Mutating a nanobody against a bacterial monooxygenase

The target is an antibiotic biosynthesis monooxygenase from a Gammaproteobacteria bacterium.

Target sequence: MIALLAKMSVVEGREAEFEAVMGELIASVRANEPGNKLYTLVKNDSGYTVMELYENQEALVAHGQSEHFRAAGPKFAGLLAGRPELQQFEVVA

Starting nanobody, numbered sequentially along the chain: QVQLAESGGGLVQAGGSLRLSCAASGRTDSIFQMGWFRQAPGKERDFVAGITLFLDFKYYADSVKGRFTITRDNYKNTLYLQMDSLKPEDTAVYYCKGYYYDSDTGETDAVWGQGTLVTVSS

Predicted structure:
Amino acid sequence: MIALLAKMSVVEGREAEFEAVMGELIASVRANEPGNKLYTLVKNDSGYTVMELYENQEALVAHGQSEHFRAAGPKFAGLLAGRPELQQFEVVA
Amino acid sequence: QVQLAESGGGLVQAGGSLRLSCAASGRTDSIFQMGWFRQAPGKERDFVAGITLFLDFKYYADSVKGRFTITRDNYKNTLYLQMDSLKPEDTAVYYCKGYYYDSDTGETDAVWGQGTLVTVSS
């Protein structure tokens, strides 16, 4: 099982728009990716993080190649203040 | 319009390394996702590695994971595939693919490069 954390920097004042785009993407992932076990947006004082779990490498590739993920890319235009920081993990327990 | 041009293919001994390049030109600021695919003789075009540009999210086919590395130079609009520990099974024509937003139609579209041949001898 593979875990991802994507730290995302959102343009100040565009948080509601970002959350709306993420909400649509999250719904699509949950509906169309049986190999995804978690896809959720969280936040704290440092900003937003997307938390993701995939059953295996095939599920991760399916996510990257999905139409709904591809369609979401342009919708983030103007909403991100910087390059997201992505970390990938092996699930040990 | 986006154009892609691959380079860096050639003949290499098993266990060796090659670095493929894919130079993007035209409306490159509209590109939001890129990837590498390969086609061995008599086979269908298979996914190798991909990257989403807005997240720098990288993903690999199982057959190349741990041996191949996809990277991007935003300054040069160039996608790379570092191929290490090459095997004869990696012999194929390698294609770069780009996905871009077409502002004229409001839809996403895709473009392929011409391909670059990689031959791995045993």

Every structure and outcome here comes from computer prediction, not from measurement.

Design 1. What happens when the binder takes F54→L, Y59→S and Y99→D together? Prediction: binding is much weaker, and the starting design remains the baseline. In that baseline, F54 lies against target G73 and F76, Y59 hydrogen-bonds to the backbone of target G64, and Y99 hydrogen-bonds to target R70. With these rings gone, the binder has no reliable placement, and the loss cannot be assigned to one mutation.

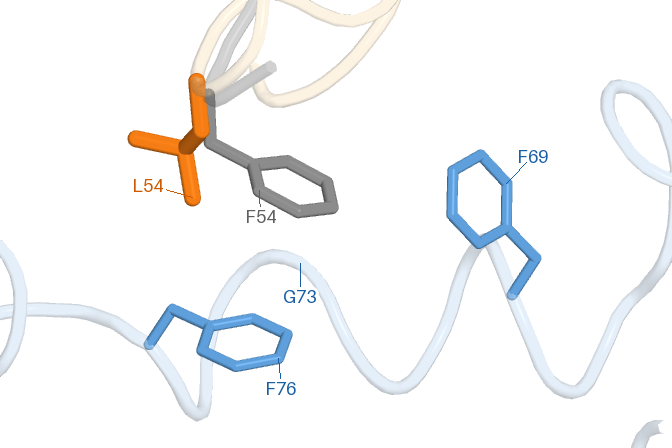
F54→L overlaid on the baseline pose near target F69, G73 and F76, with the old side chain gray, the new one orange and target residues blue. These views use one predicted model apiece and draw its polar contacts as dashes; the discussion ignores those that don't recur across predictions.

Design 2. How does CDR2 respond to L55→S, D56→L and F57→Q? Prediction: binding weakens, with no dependable pose. Baseline L55 touches target M8, F69 and P84, D56 forms a salt bridge with target R83, and F57 sits among target L4, L60, H63, F69 and L86. Polar side chains probably suit these largely hydrophobic surroundings poorly, though the mutations are not separated.

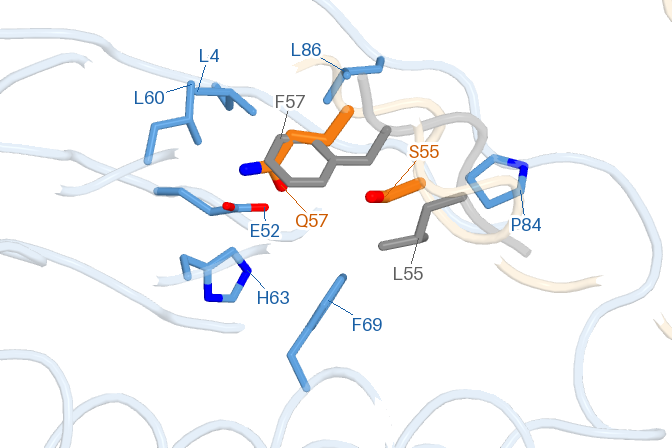
F57→Q and L55→S near target L4, L60, H63, F69, P84 and L86.

Design 3. What does F57→V do alone? Prediction: binding is weaker, and the binder's position becomes uncertain. Valine is still hydrophobic, but it is short and branches next to the backbone. It may be unable to reach far enough toward target F69 and L86.

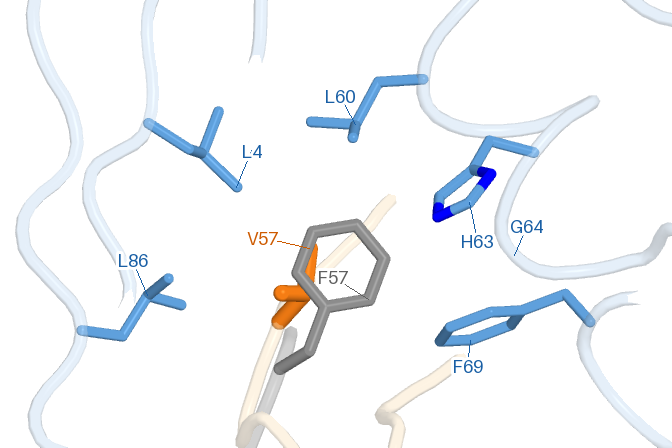
F57→V near target L4, L60, H63, F69 and L86.

Design 4. What about L55→F? Prediction: binding is about the same, so the baseline stays. The ring keeps leucine's contacts with target M8, F69 and P84 and adds target F76. Meanwhile binder F54 gives up F76 and meets target P74, so the larger residue seems mainly to redistribute the packing.

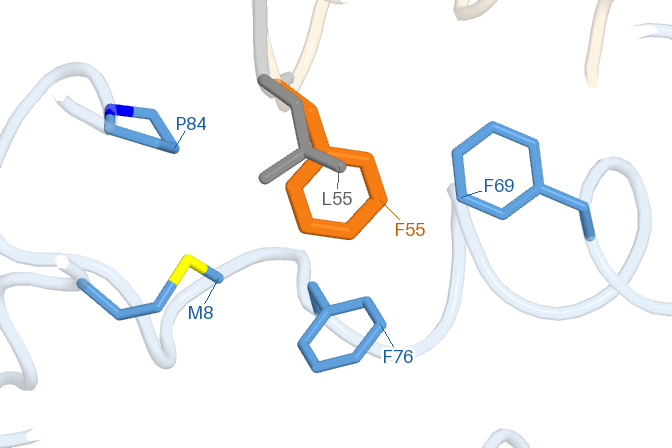
L55→F near target M8, F69, F76 and P84.

Design 5. What follows from F54→R with D56→E? Prediction: much weaker binding, without a settled pose. Glutamate keeps the charge that pairs with target R83 but lengthens the side chain. Arginine puts a charge where a ring covers target G73 and F76, which looks the harsher change, although neither is tested alone.

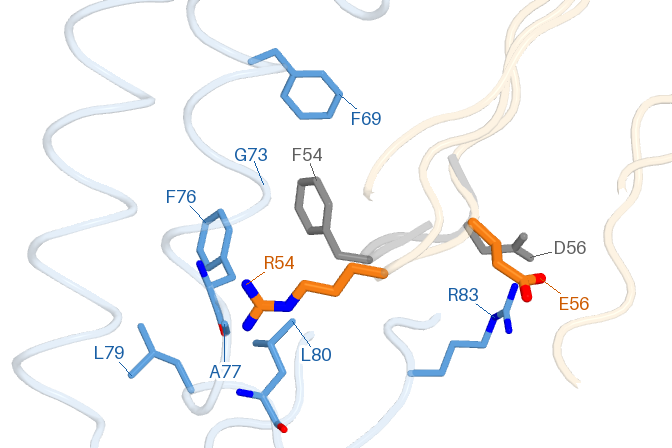
F54→R and D56→E overlaid on the baseline pose near target F69, G73, F76 and R83.

Design 6. How do F32→S in CDR1 and L55→M in CDR2 fare? Prediction: binding is stronger, and both mutations enter the baseline. Serine keeps the contact with target P74 but loses target R70. Methionine keeps target P84 but leaves target M8 and F69, and binder D56 stops packing against target R83. These thinner contacts do not explain the gain.

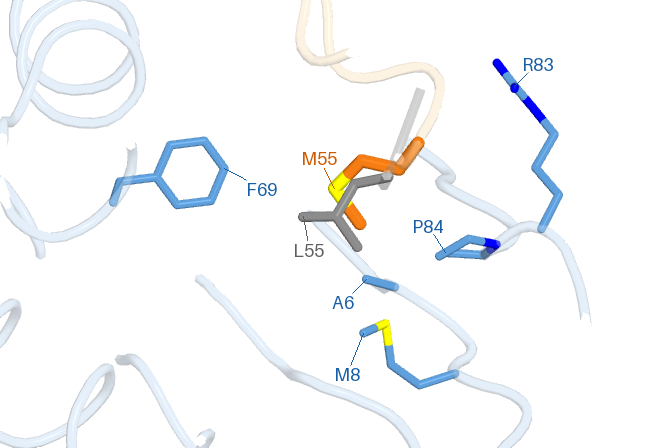
L55→M near target M8, F69, R83 and P84.

Design 7. What is the effect of F54→L with Y99→R? Prediction: binding is far weaker than for the new baseline, and no trustworthy pose emerges. Leucine removes the flat ring over target G73. Arginine at 99 would face target R70, so like charges may repel, but either mutation could be responsible.

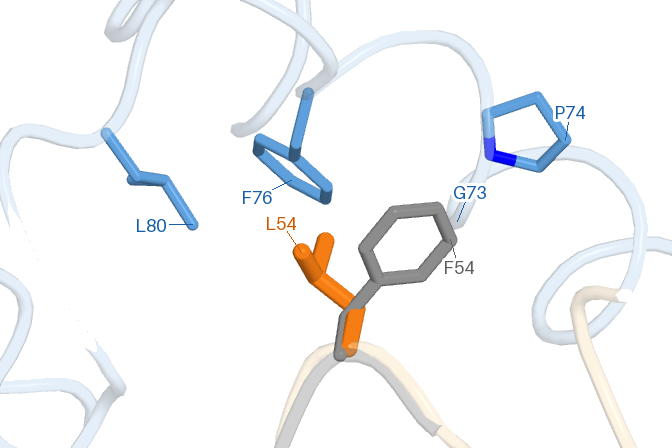
F54→L overlaid on the baseline pose near target G73, P74, F76 and L80.

Design 8. What does a charge do at position 55, with M55→D? Prediction: it weakens binding, so methionine stays. Aspartate still touches target P84, and binder F54 even gains target F69. The likely cost is chemical: a carboxylate next to a nonpolar patch gives up water and gets little in return.

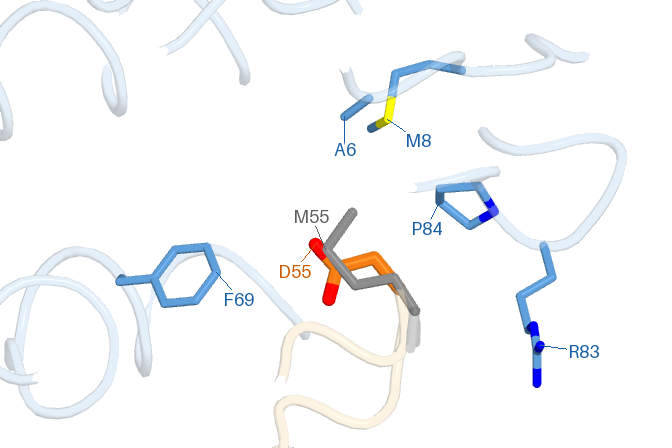
M55→D near target M8, F69, R83 and P84.

Design 9. Where do F54→S, Y59→V and Y99→E lead? Prediction: to much weaker binding and an unresolved pose. The mutations remove the rings against target G73, V61 and R70, and valine cannot make tyrosine's hydrogen bond to the target G64 backbone. Any attraction between glutamate and R70 appears too small to compensate.

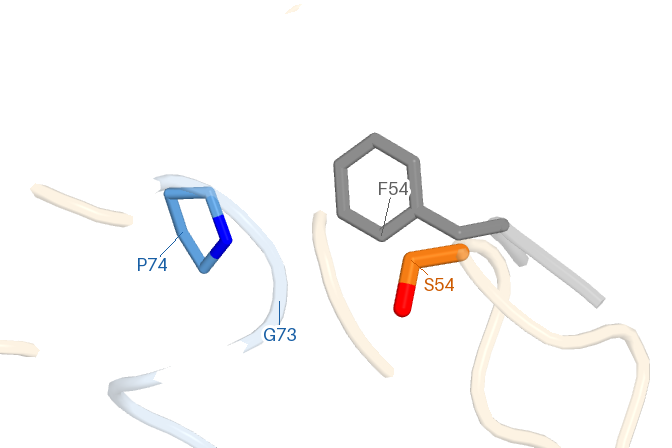
F54→S overlaid on the baseline pose near target G73 and P74.

Design 10. What comes of T108→I in CDR3? Prediction: binding strengthens, and I108 is carried forward. Both threonine and isoleucine rest against target R70, so the partner is unchanged. Arginine has a hydrocarbon stem below its charged tip, and the larger, nonpolar isoleucine probably covers it better.

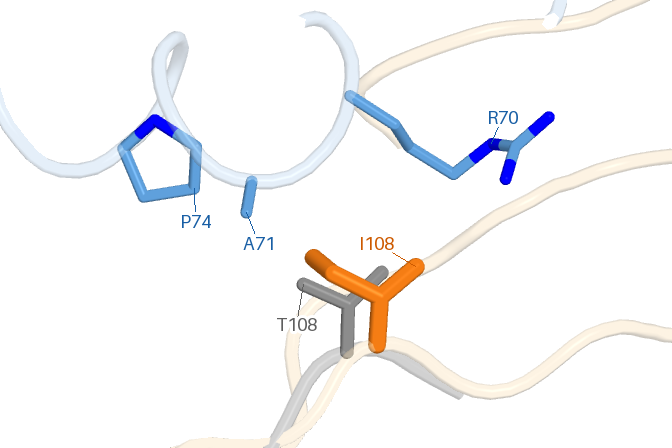
T108→I near target R70, A71 and P74.

Design 11. How does the binder take S32→F, D56→G and D109→V? Prediction: binding is much weaker, with no dependable placement. In the baseline, S32 and D109 make no lasting contact with the target, and D56 only grazes target R83 and L86. Lost contacts therefore explain little, and a change in loop shape is one possibility.

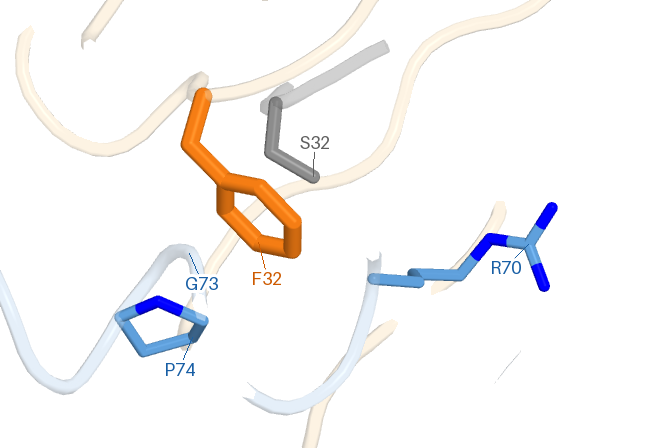
S32→F near target R70, G73 and P74.

Design 12. What if S32→F comes with T52→A and F57→L? Prediction: binding is much stronger, and this design becomes the baseline. The restored F32 covers target R70, G73 and P74, while A52 keeps threonine's contact with target F69. L57 holds target F69 and L86 but withdraws from L4, L60, H63 and G64. Nearby, binder F54 trades target L80 for F69, M55 moves from target P84 to M8, and D56 picks up P84, while L53 loses a backbone hydrogen bond to target R83. Smaller residues at 52 and 57 may let CDR2 settle better around F69, but the credit belongs to the combination.

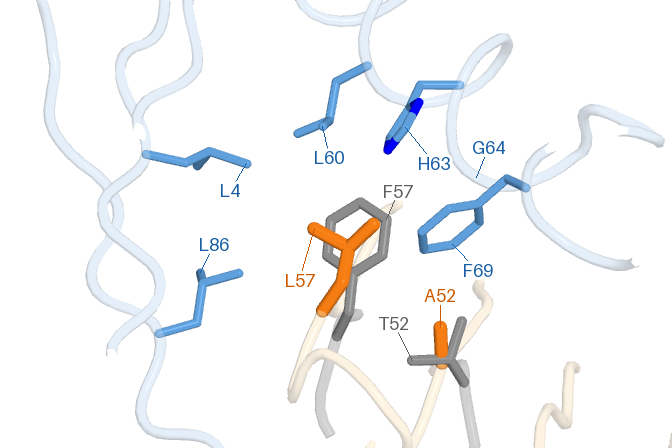
F57→L and T52→A near target L4, L60, H63, F69 and L86.

Design 13. What results from D56→G plus Y101→W? Prediction: binding is far weaker, and the pose is uncertain. Baseline D56 touches target P84 and L86 and hydrogen-bonds to the L86 backbone, while Y101 rests on target P74. This design alone cannot show which change matters.

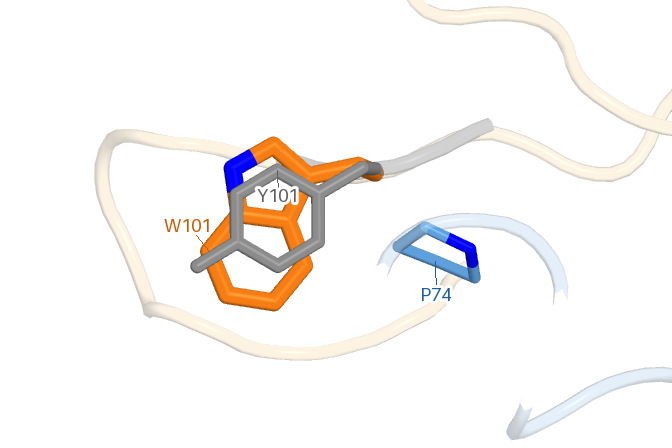
Y101→W overlaid on the baseline pose near target P74.

Design 14. And Y101→W by itself? Prediction: much weaker binding again, with no reliable pose. This mutation is enough to account for the previous loss. Tyrosine's ring suits the surface of target P74, whereas the broader tryptophan may not fit there or may disturb CDR3.

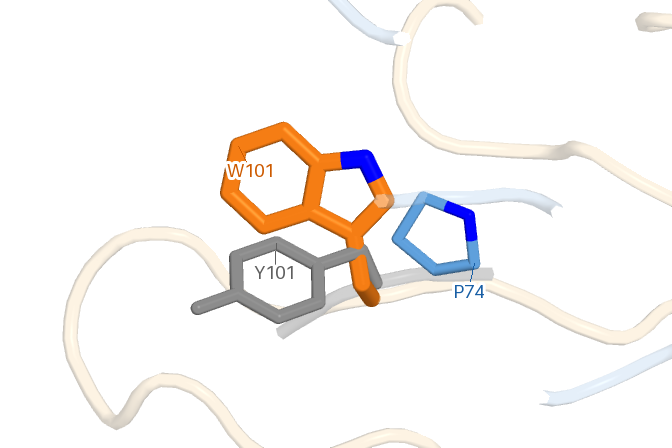
Y101→W alone, overlaid on the baseline pose beside target P74.

Design 15. And D56→G by itself? Prediction: binding is essentially unchanged, and the baseline keeps aspartate. Glycine only brushes target P84 and L86, the hydrogen bond disappears, and binder Y59 loses target V61. The aspartate's contacts thus seem to contribute little. Since D56→G is tolerated here and S32→F is in the baseline, D109→V becomes the suspect in design 11, though the backgrounds differ.

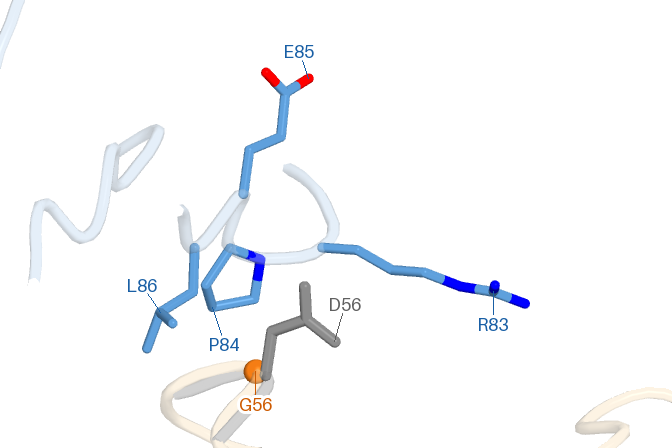
D56→G near target R83, P84, E85 and L86.

Design 16. What do the larger side chains of F32→W and L57→F bring? Prediction: weaker binding. W32 keeps target G73 and P74 but exchanges target R70 for A77, and F57 reaches target L4, L60 and H63 again. Hydrogen bonds are lost from binder Q33 to target R70 and from binder D56 to the target L86 backbone. The added bulk may shift both loops.

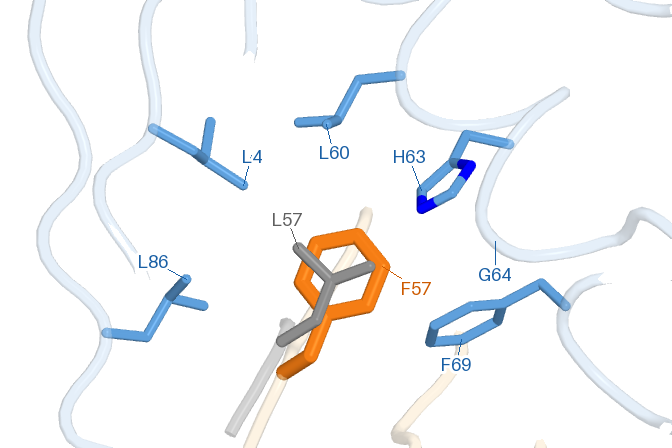
L57→F near target L4, L60, H63, F69 and L86.

Design 17. How does L57→F behave alongside I108→Y? Prediction: binding is much weaker. F57 again spreads to target L4, L60 and H63, while Y108 touches target A71 in place of isoleucine's R70 and P74. Binder Q33 still touches R70 but loses its hydrogen bond, F32 leaves target G73, and M55 shifts from target M8 to P84. Disturbed packing around R70 is a plausible cause, but L57→F may share the blame.

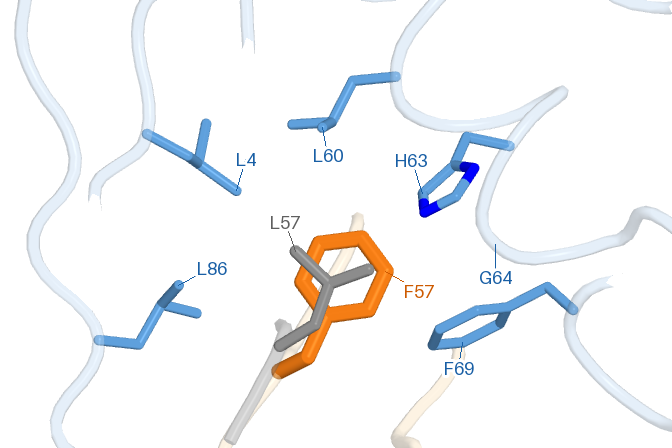
L57→F beside target L4, L60, H63, G64, F69 and L86.

Design 18. What do F32→Y and L53→S change? Prediction: binding stays about level, and neither is adopted. Y32 keeps target G73 and P74 but loses R70, and position 53 only skims target P84 as either residue. Binder Q33 loses its hydrogen bond to R70, so that bond appears dispensable here. New contacts from Q33 to target F69 and from binder F54 to target A72 may offset it.

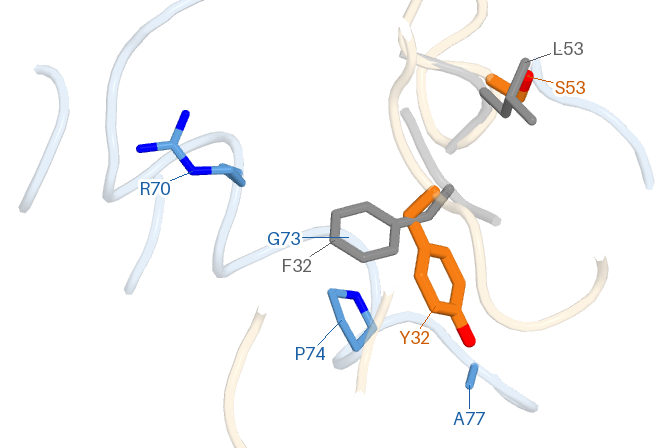
F32→Y and L53→S near target R70, G73, P74 and A77.

Design 19. What is the outcome of F54→Y, Y101→R and I108→A? Prediction: binding is far weaker, and the binder cannot be placed with confidence. Tyrosine adds a hydroxyl to the ring lying against target F69, G73 and F76. Arginine replaces the ring on target P74, and alanine shortens the side chain covering target R70 and P74. Any of these could contribute.

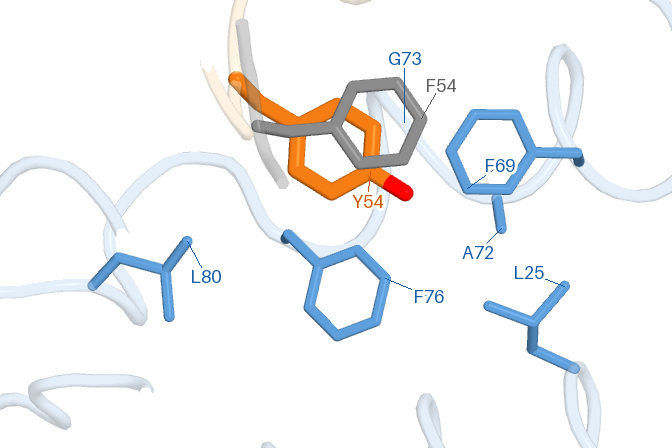
F54→Y overlaid on the baseline pose near target F69, G73, F76 and L80.

The best overall is design 12, which differs from the start by T52→A, L55→M, F57→L and T108→I. Its interface is modelled with confidence, and its predicted binding is much stronger than that of the starting nanobody.

Final sequence: QVQLAESGGGLVQAGGSLRLSCAASGRTDSIFQMGWFRQAPGKERDFVAGIALFMDLKYYADSVKGRFTITRDNYKNTLYLQMDSLKPEDTAVYYCKGYYYDSDTGEIDAVWGQGTLVTVSS

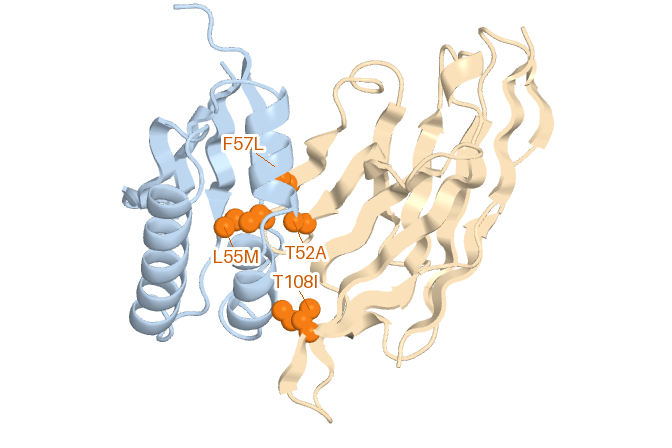
The final complex, with the target pale blue, the binder pale orange and side chains that differ from the start as orange spheres.

The predictions favor a binder that surrounds target F69 with nonpolar side chains from CDR2: A52, F54, M55 and L57. At 57, leucine in the company of A52 fares best, while valine weakens predicted binding. Position 55 accepts methionine, leucine or phenylalanine, but disfavors aspartate. Every design replacing F54 has much weaker predicted binding, although each carries other mutations too.

Along target R70, G73 and P74, the predictions favor aromatic F32, Y99 and Y101 with hydrophobic I108. Tyrosine at 32 appears tolerated. Binder Q33 and Y59 hydrogen-bond to the target G64 backbone, and the framework adds F47 against target V61 and Q65, with Y60, D62 and K65 at target Q57. Of these supporting positions only Y59 is varied, and never alone. Positions 53 and 56 seem permissive.

The predictions argue against tryptophan at 101 and, less directly, against charges at 54 or 99 and the loss of D109. Bulk added just to touch more of the target brings no predicted gain, and this surface seems to prefer hydrophobic side chains of the right size and shape.